# Minibinder mutations against a DUF1330 domain-containing protein

Target, a DUF1330 domain-containing protein from Pseudomonadota: MTKFTGERGDRSIDPTADQVRNLRDNGPEGPVVMLNLLKFRDLAQYPPEAGEPPCSGAAAYARYQTAFSEALKPLTQAEILYDGPVNNIVIGMAGSIETDWDKVLLVRYPSRGHFLGMMADAEYRKSLVHRYAGLERTVLLQCAG

Starting binder, 63 residues: MISEEIKEKIIKIIIDQIELLDEILEEIENGKENKPLYSAIWYKKLDLAFMLEDLGQKDYRVF

In silico complex, binder last:
């Protein structure tokens, strides 16, 4: 479990407190769509005590998605609207970190409170080891649903 | 009226409390799970993280 520390290697995949406050207080009323842009590590980076055999970052992230959908479906009521690879850049600077993504994932939640409640759930916390192992970079955008 | 020395002491107290809450959250996760207690403590940690942001600690990450 990641603690409040000064070590920030690839911690850009976690929100700041201000970003969470904005999600809670300044997001749209009603359903929300969470847009994920995902860049996977080539090889997953599990801590040694996890006991996981070597795998790709994408495979590790898929375990996170499976654990999430199996354990948290009643709590989140989340609906996957889109889950697919990024094939091409049509507009944007090629080779830029801003355009270099592996997957787009769109998930609808009934409310911003459902998303926040997921973050506060112990079962969700257990799944995060897979997310940290698999994910190199991400952008998560809160949209109206 | 609030000196930088006092502000730094308040920040340290808040960080120490967040670290304690993280230890408790980890113990709950590793032992007999109690989801309502876990969530209550997690939300308390979030409130403390908001206080750090208000005191100028802009890079503190929560997840």
């Amino acid at each position: 479990m990641t603690k409040f520390t000064g070590e920030r290697g690839d911690r850009s995949i976690d929100p700041t407190a201000d970003q969470v406050r904005n999600l809670r207080d300044n997001g749209p009323e009603g359903p929300v769509v969470m847009l994920n842009l995902l860049k996977f590590r080539d090889l997953a980076q599990y801590p040694p005590e996890a006991g996981e055999p070597p795998c790709s970052g994408a495979a590790a992230y898929a375990r996170y998605q499976t654990a999430f959908s199996e354990a948290l479906k009643p709590l989140t009521q989340a609906e996957i609207l889109y889950d697919g690879p990024v094939n091409n850049i049509v507009i944007g600077m090629a080779g830029s970190i801003e355009t270099d993504w592996d997957k787009v994932l769109l998930v609808r939640y009934p409310s911003r409170g459902h998303f926040l409640g997921m973050m506060a759930d112990a079962e969700y916390r257990k799944s995060l080891v897979h997310r940290y192992a698999g994910l190199e970079r991400t952008v998560l955008l809160q949209c109206a649903g | 009226m609030i000196s930088e020395e006092i502000k730094e002491k308040i920040i340290k107290i808040i960080i120490d409390q967040i670290e304690l809450l993280d230890e408790i959250l980890e113990e709950i996760e590793n032992g007999k799970e109690n989801k309502p207690l876990y969530s209550a403590i997690w939300y308390k940690k979030l409130d403390l993280a908001f206080m750090l942001e208000d005191l100028g600690q802009k890079d503190y990450r929560v997840f």

The binder's second helix lay across two helical stretches of the target, one running from Ala17 to Arg24 and the other from Leu116 to Arg125. Its first helix reached the target's Lys3, Phe4 and Lys126, and its C-terminal tail followed target residues Asp14 to Ala17. The site mixed hydrophobic patches with charges of both signs.

All structures and binding outcomes here were computed, not measured. Each mutant was built from the incumbent, the best design up to that point, and compared with it. Mutated residues belong to the binder, and the partners they touch belong to the target.

## Aspartate 22 to asparagine, tyrosine 38 to phenylalanine, tyrosine 43 to lysine

Asp22 had touched the target's Lys3. Tyr38 had lain against Ala120 through Ala122 and hydrogen-bonded to Arg125, while Tyr43 covered Leu116 and Ala120. Predicted affinity fell, and the mutant could not be placed reliably. A charged lysine on a hydrophobic patch was one plausible cause among the three.

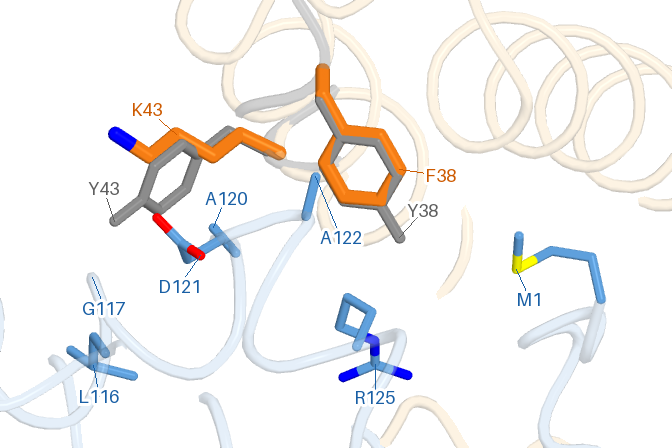
Tyrosine 38 to phenylalanine and tyrosine 43 to lysine near target Leu116, Ala120 and Arg125, with old side chains gray, new ones orange and target residues blue. In every panel, a dashed line is a polar contact in that particular model; the text goes by what most predictions agree on, which may be fewer bonds.

## Aspartate 47 to arginine, arginine 61 to lysine

Asp47 had grazed the target's Arg24, and Arg61 had rested on Asp14 and Thr16, hydrogen-bonding to the Asp14 backbone. Predicted affinity decreased sharply, leaving no trustworthy pose. Arg47 may have been repelled by Arg24.

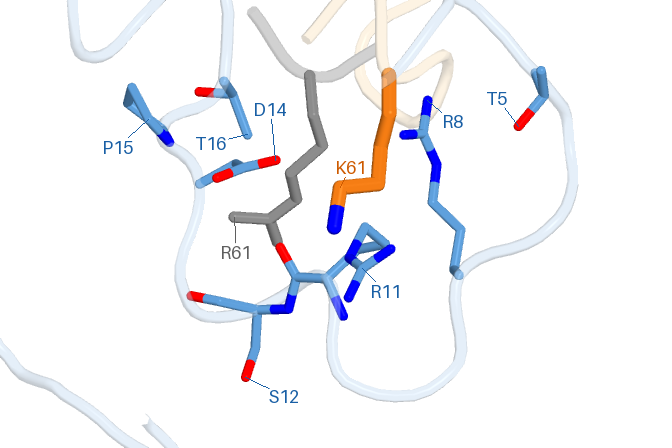
Arginine 61 to lysine, overlaid on the earlier pose near target Asp14 and Thr16.

## Arginine 61 to lysine

Here Arg61, the partner of the target's Asp14 and Thr16, was changed alone. The mutation was predicted to be neutral, and the incumbent stayed. Lys61 leaned on Arg8 instead, and binder Val62 lost its backbone bond to Pro15. This tolerance pointed to Arg47, alone or in combination, as the previous mutant's problem.

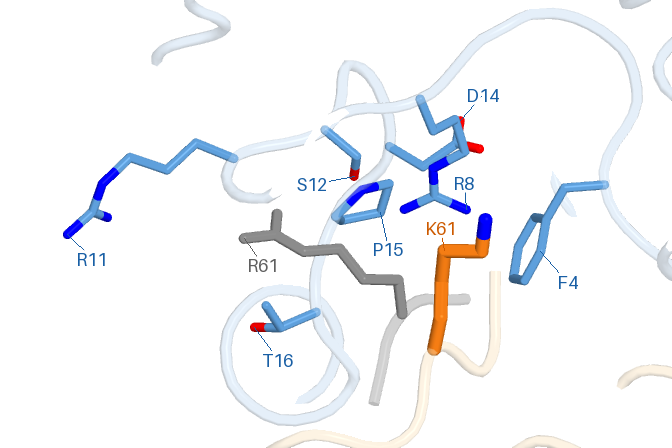
Arginine 61 to lysine among target Arg8, Asp14 and Thr16.

## Valine 62 to tyrosine

Val62 had touched the target's Ala17 and formed a backbone hydrogen bond with Pro15. Predicted affinity held about level, so valine remained. Tyr62 kept Ala17 and reached Phe4 but lost the backbone bond, perhaps an even trade.

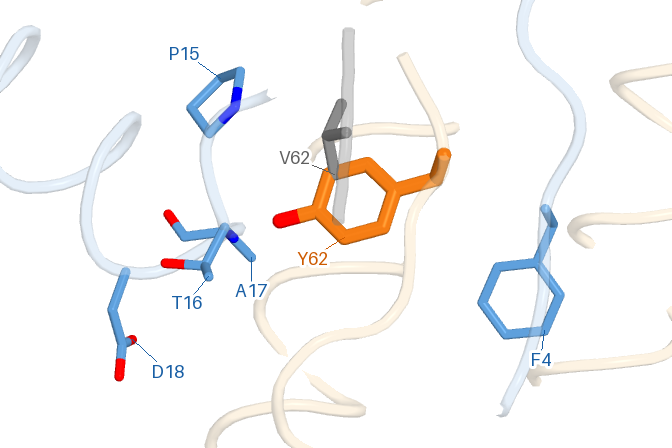
Valine 62 to tyrosine beside target Phe4, Pro15 and Ala17.

## Phenylalanine 63 to asparagine

The terminal Phe63 had nestled among the target's Asp14, Pro15, Met119, Tyr124 and Leu128, its backbone bonding to Arg125. Predicted affinity rose, and this mutant became the incumbent. Asn63 hydrogen-bonded to Tyr132. Elsewhere, binder Glu29 gained a salt bridge to Arg125 and binder Trp42 a bond to the Met119 backbone, although Tyr38 lost its hydrogen bond. Removing the bulky ring may have let the helices settle better.

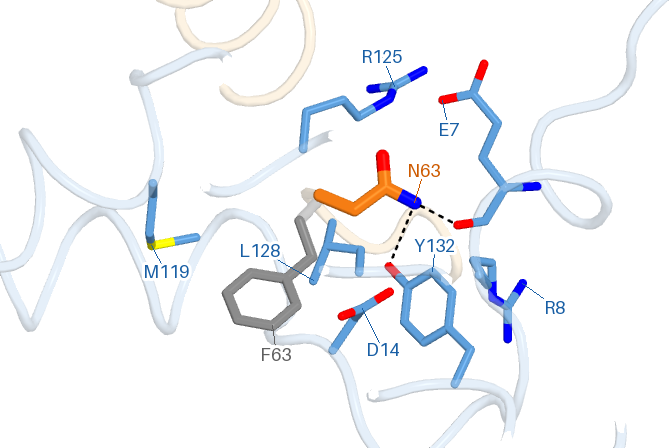
Phenylalanine 63 to asparagine near target Met119, Leu128 and Tyr132.

## Glutamate 53 to leucine, asparagine 63 to aspartate

Glu53 had sat against the target's Ala17 and the like-charged Asp18, while Asn63 bonded to Tyr132. The pair was predicted to be strongly deleterious, and no dependable complex emerged. Leucine removed a repulsion but could not hydrogen-bond to Asp18, and Asp63 added negative charge to a tail that ran past Asp14. Either could have mattered.

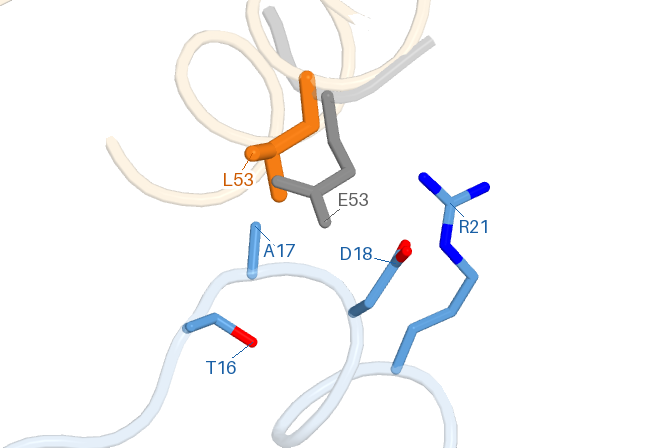
Glutamate 53 to leucine, overlaid on the earlier pose beside target Ala17 and Asp18.

## Isoleucine 15 to threonine, arginine 61 to threonine

In the incumbent, Ile15 had leaned on the target's Phe4. Arg61 had touched Asp14 and Thr16 and bonded to the Arg11 and Asp14 backbones. The modelled interface deteriorated badly. Neither threonine held a stable contact, the binder moved, and its Glu29 lost the bridge to Arg125. The short side chains probably could not span the same gaps.

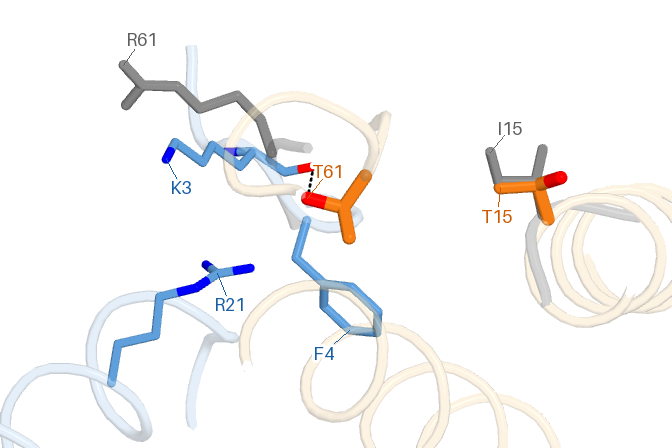
Isoleucine 15 and arginine 61 to threonine near target Lys3, Phe4 and Arg21, with the old binder overlaid on the new pose.

## Phenylalanine 50 to leucine, lysine 58 to tyrosine

Phe50 had covered the target's Ala17, Arg21 and Arg24, while Lys58 only brushed Thr16 and Asp18. Predicted affinity decreased. The binder shifted, Leu50 no longer reached Arg24, and Tyr58 merely skimmed Met1 and Thr5. A flat aromatic ring may suit the two arginines better than leucine does, though Tyr58 could share the blame.

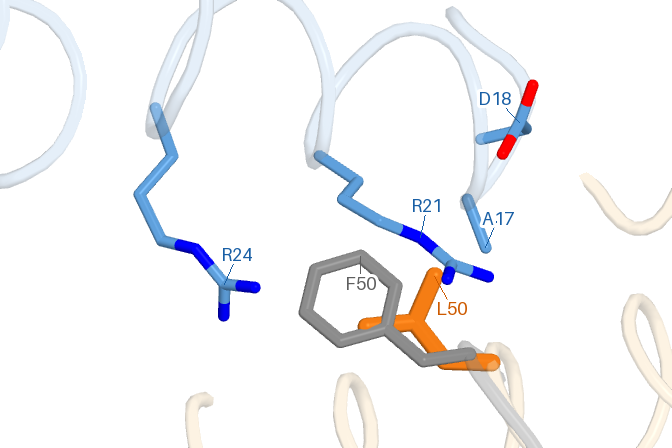
Phenylalanine 50 to leucine against target Ala17, Arg21 and Arg24.

## Tyrosine 43 to isoleucine, lysine 45 to asparagine, phenylalanine 50 to lysine

Tyr43 had rested on the target's Leu116 and Ala120, Lys45 near the like-charged Arg125, and Phe50 on Ala17, Arg21 and Arg24. Predicted affinity fell steeply, and the pose became uncertain. Losing two aromatic rings and placing lysine beside arginines likely outweighed any repulsion relieved at position 45.

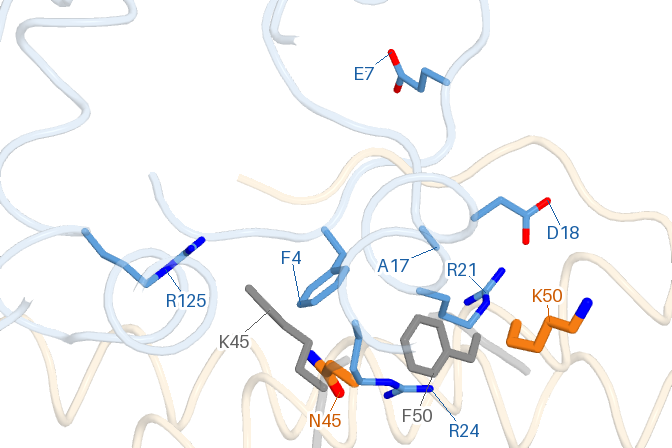
Phenylalanine 50 to lysine and lysine 45 to asparagine near target Arg21, Arg24 and Arg125.

## Glutamate 23 to lysine, glutamate 29 to isoleucine, arginine 61 to lysine

Glu23 had no lasting partner. Glu29 had bridged to the target's Arg125 and touched Lys126, and Arg61 had held the stretch from Arg11 to Thr16. The modelled interface improved, and all three mutations were carried forward.

Lys23 stayed free, Ile29 lay against Phe4, Ala122, Arg125 and Lys126, and Lys61 kept the arginine's partners while engaging Arg11 more fully. Hydrophobic contact with Phe4 and the stems of the basic side chains may have repaid the lost salt bridge. Lys61 alone had been neutral earlier, but in a different background, so the credit could not be assigned.

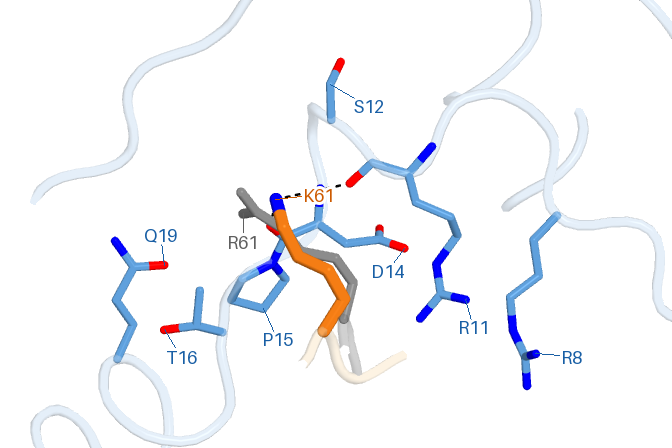
Arginine 61 to lysine alongside target Arg11, Asp14 and Thr16.

## Aspartate 22 to asparagine, isoleucine 29 to alanine

Asp22 had by now formed a salt bridge with the target's Arg8, and Ile29 sat between Phe4, Ala122, Arg125 and Lys126. A large fall in predicted affinity followed, with no credible pose. Removing a charge pair and a hydrophobic contact together probably loosened the first helix.

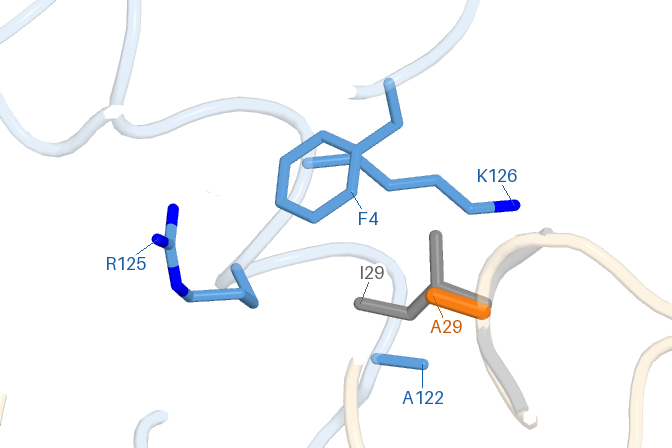
Isoleucine 29 to alanine, overlaid on the earlier pose near target Phe4, Arg125 and Lys126.

## Glutamate 26 to aspartate, tryptophan 42 to glutamate, lysine 61 to tyrosine

Glu26 had touched the target's Gly6, Trp42 had covered Leu116, Met119 and Ala120, and Lys61 had contacted Arg11, Asp14 and Thr16. This set was predicted to be severely deleterious, and its placement was unresolved. A carboxylate on the hydrophobic patch under Trp42 was the likeliest cause, though it was not tested alone.

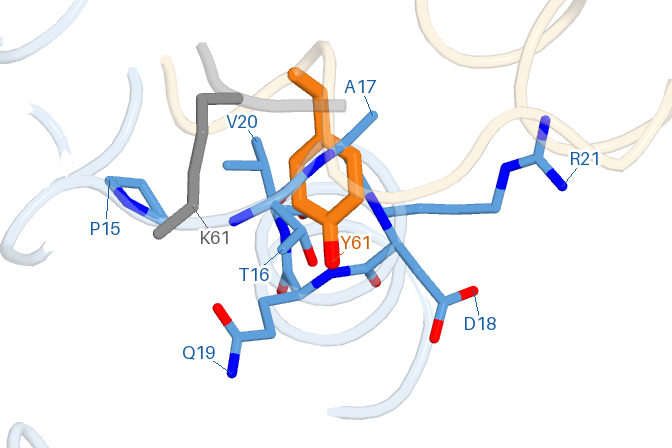
Lysine 61 to tyrosine, overlaid on the earlier pose near target Pro15, Thr16 and Ala17.

## Glutamate 26 to asparagine, alanine 49 to phenylalanine, lysine 61 to tyrosine

Glu26 and Lys61 started from those same contacts, and Ala49 had just grazed the target's Ala17. Predicted affinity decreased greatly, again without a convincing pose. There may have been no room for a ring at position 49, although the other mutations could have contributed.

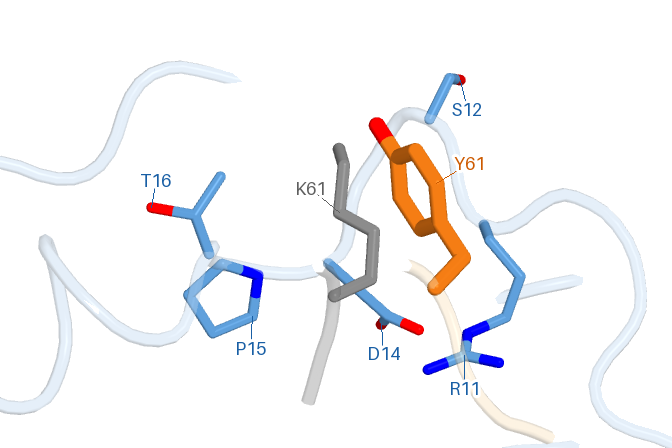
Lysine 61 to tyrosine, overlaid on the earlier pose near target Arg11, Asp14 and Thr16.

## Glutamate 26 to lysine, lysine 35 to glutamate, asparagine 63 to glutamine

Glu26 had met the target's Gly6, and Lys35 had paired with Glu123. Asn63 had hydrogen-bonded to Arg8 and Asp14 and touched Leu128. The modelled interface deteriorated. Lys26 and Glu35 found no stable partners, while Gln63 reached Arg8 and Tyr132. Reversing the charge at position 35, opposite an acidic residue, plausibly contributed.

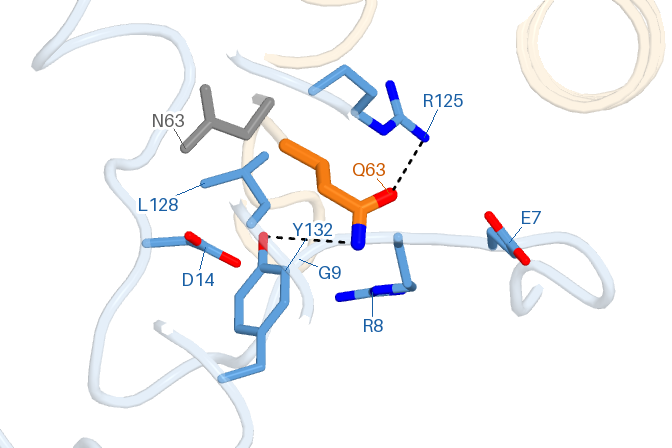
Asparagine 63 to glutamine among target Arg8, Asp14 and Tyr132.

## Lysine 35 to arginine, glutamate 53 to serine

Lys35 had bridged to the target's Glu123, and Glu53 had pressed against Ala17 and the like-charged Asp18. Predicted affinity increased markedly, giving a new incumbent with both mutations.

Arg35 bridged to Asp121 while still touching Glu123, and Ser53 hydrogen-bonded to Asp18. Binder Lys58 also gained a salt bridge to Asp18. Both mutations appeared to suit acidic partners, with arginine spanning two of them and serine replacing a repulsion with a hydrogen bond. Their separate shares were unknown.

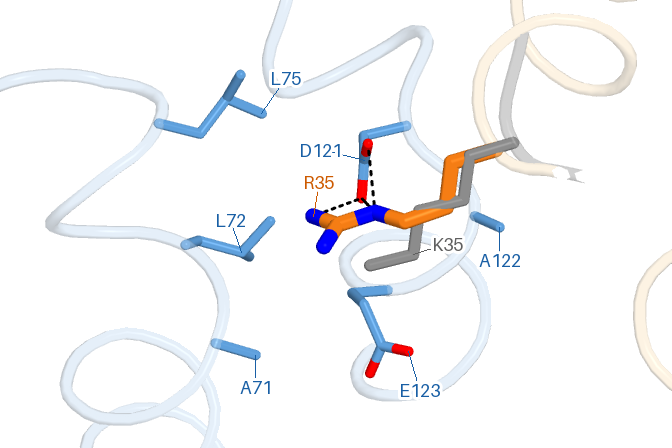
Lysine 35 to arginine beside target Asp121 and Glu123.

## Glutamate 26 to phenylalanine, tyrosine 43 to phenylalanine, asparagine 63 to serine

Glu26 had lain on the target's Phe4 and Thr5, and Tyr43 on Leu116 and Ala120. Asn63 had touched Asp14 and Leu128, its backbone bonding to Arg8 and Arg11. The combination was predicted to be neutral and was not kept. Phe26 added Gly6, Phe43 retained both partners, and Ser63 bonded to Arg8 and Tyr132. The hydroxyl of Tyr43 seemed dispensable.

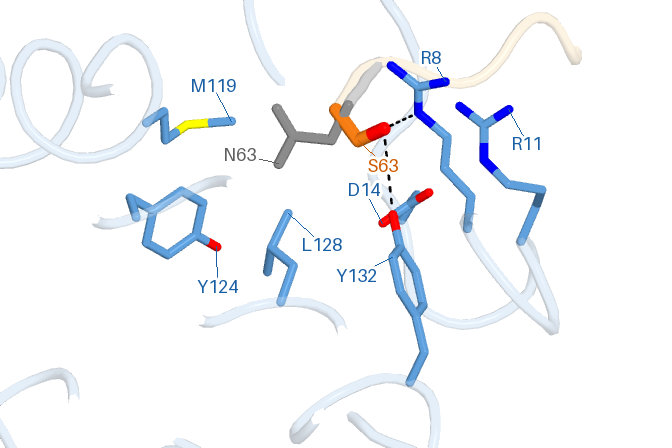
Asparagine 63 to serine near target Arg8, Asp14 and Tyr132.

## Aspartate 22 to glutamate

Asp22 had been paired with the target's Arg8. Predicted affinity changed little, and the incumbent stood. Glu22 kept the salt bridge, suggesting that this spot could accommodate either length of acid.

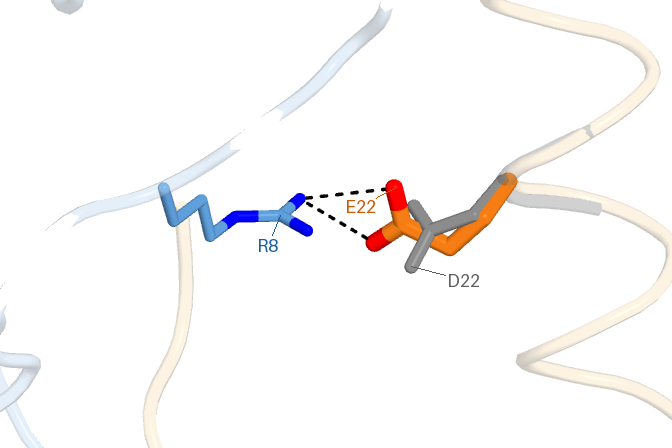
Aspartate 22 to glutamate opposite target Arg8.

## Aspartate 54 to glutamate

Asp54 had been paired with the target's Arg21. Predicted affinity fell sharply. Glu54 kept the salt bridge, but the binder shifted, and its Glu26 and Ile29 both lost contact with Phe4. Accommodating one extra methylene may have pulled the first helix out of place.

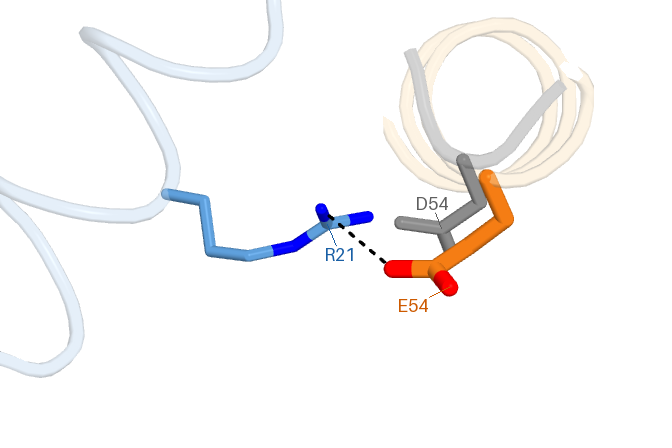
Aspartate 54 to glutamate opposite target Arg21.

## Isoleucine 29 to valine, lysine 61 to tyrosine

Ile29 had touched the target's Phe4, Arg125 and Lys126. Lys61 had contacted Arg11, Asp14 and Thr16, hydrogen-bonding to the first two. The modelled interface was about as good as before, so the incumbent remained. Val29 lost Phe4 and Tyr61 kept only its packing on Asp14 and Thr16, but binder Glu26 gained a possibly compensating bridge to Arg125. Tyr61 was therefore unlikely to explain the earlier steep losses by itself.

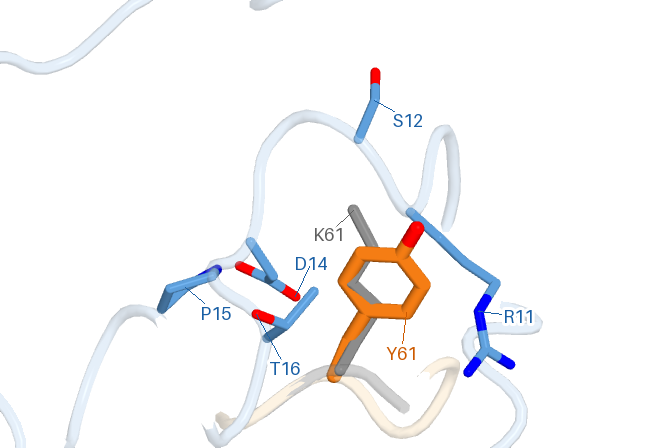
Lysine 61 to tyrosine near target Arg11, Asp14 and Thr16.

## The best design and what the predictions favor

The best design: MISEEIKEKIIKIIIDQIELLDKILEEIINGKENRPLYSAIWYKKLDLAFMLSDLGQKDYKVN

It differed from the start by Lys23, Ile29, Arg35, Ser53, Lys61 and Asn63. Its predicted affinity was far higher, and its interface was modelled with confidence.

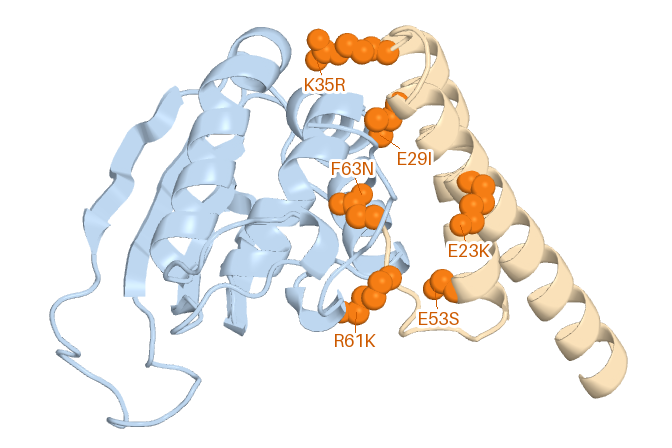
The final complex, with the target pale blue, the binder pale orange and side chains that differ from the start as orange spheres.

The predictions favored an aromatic center on the binder's second helix: Tyr38, Trp42 and tyrosine or phenylalanine at 43 over the target's Leu116 to Arg125, and Phe50 against Arg21 and Arg24. Mutants that put charges at 42, 43 or 50, arginine at 47 or a ring at 49 fared worse, though always alongside other mutations.

Around that center, they favored complementary polar groups: arginine at 35 for the target's Asp121 and Glu123, serine at 53 and lysine at 58 for Asp18, and either acid at 22 for Arg8. Position 54 needed the shorter aspartate opposite Arg21, so even a conservative swap could be costly.

At the edges, the models preferred a branched hydrophobic residue at 29 and a small, uncharged polar one at 63. Position 61 tolerated lysine, arginine or tyrosine. Mutants with alanine at 29, threonine at 15 and 61, or aspartate at 63 were all predicted to bind far more weakly, making those combinations ones to avoid.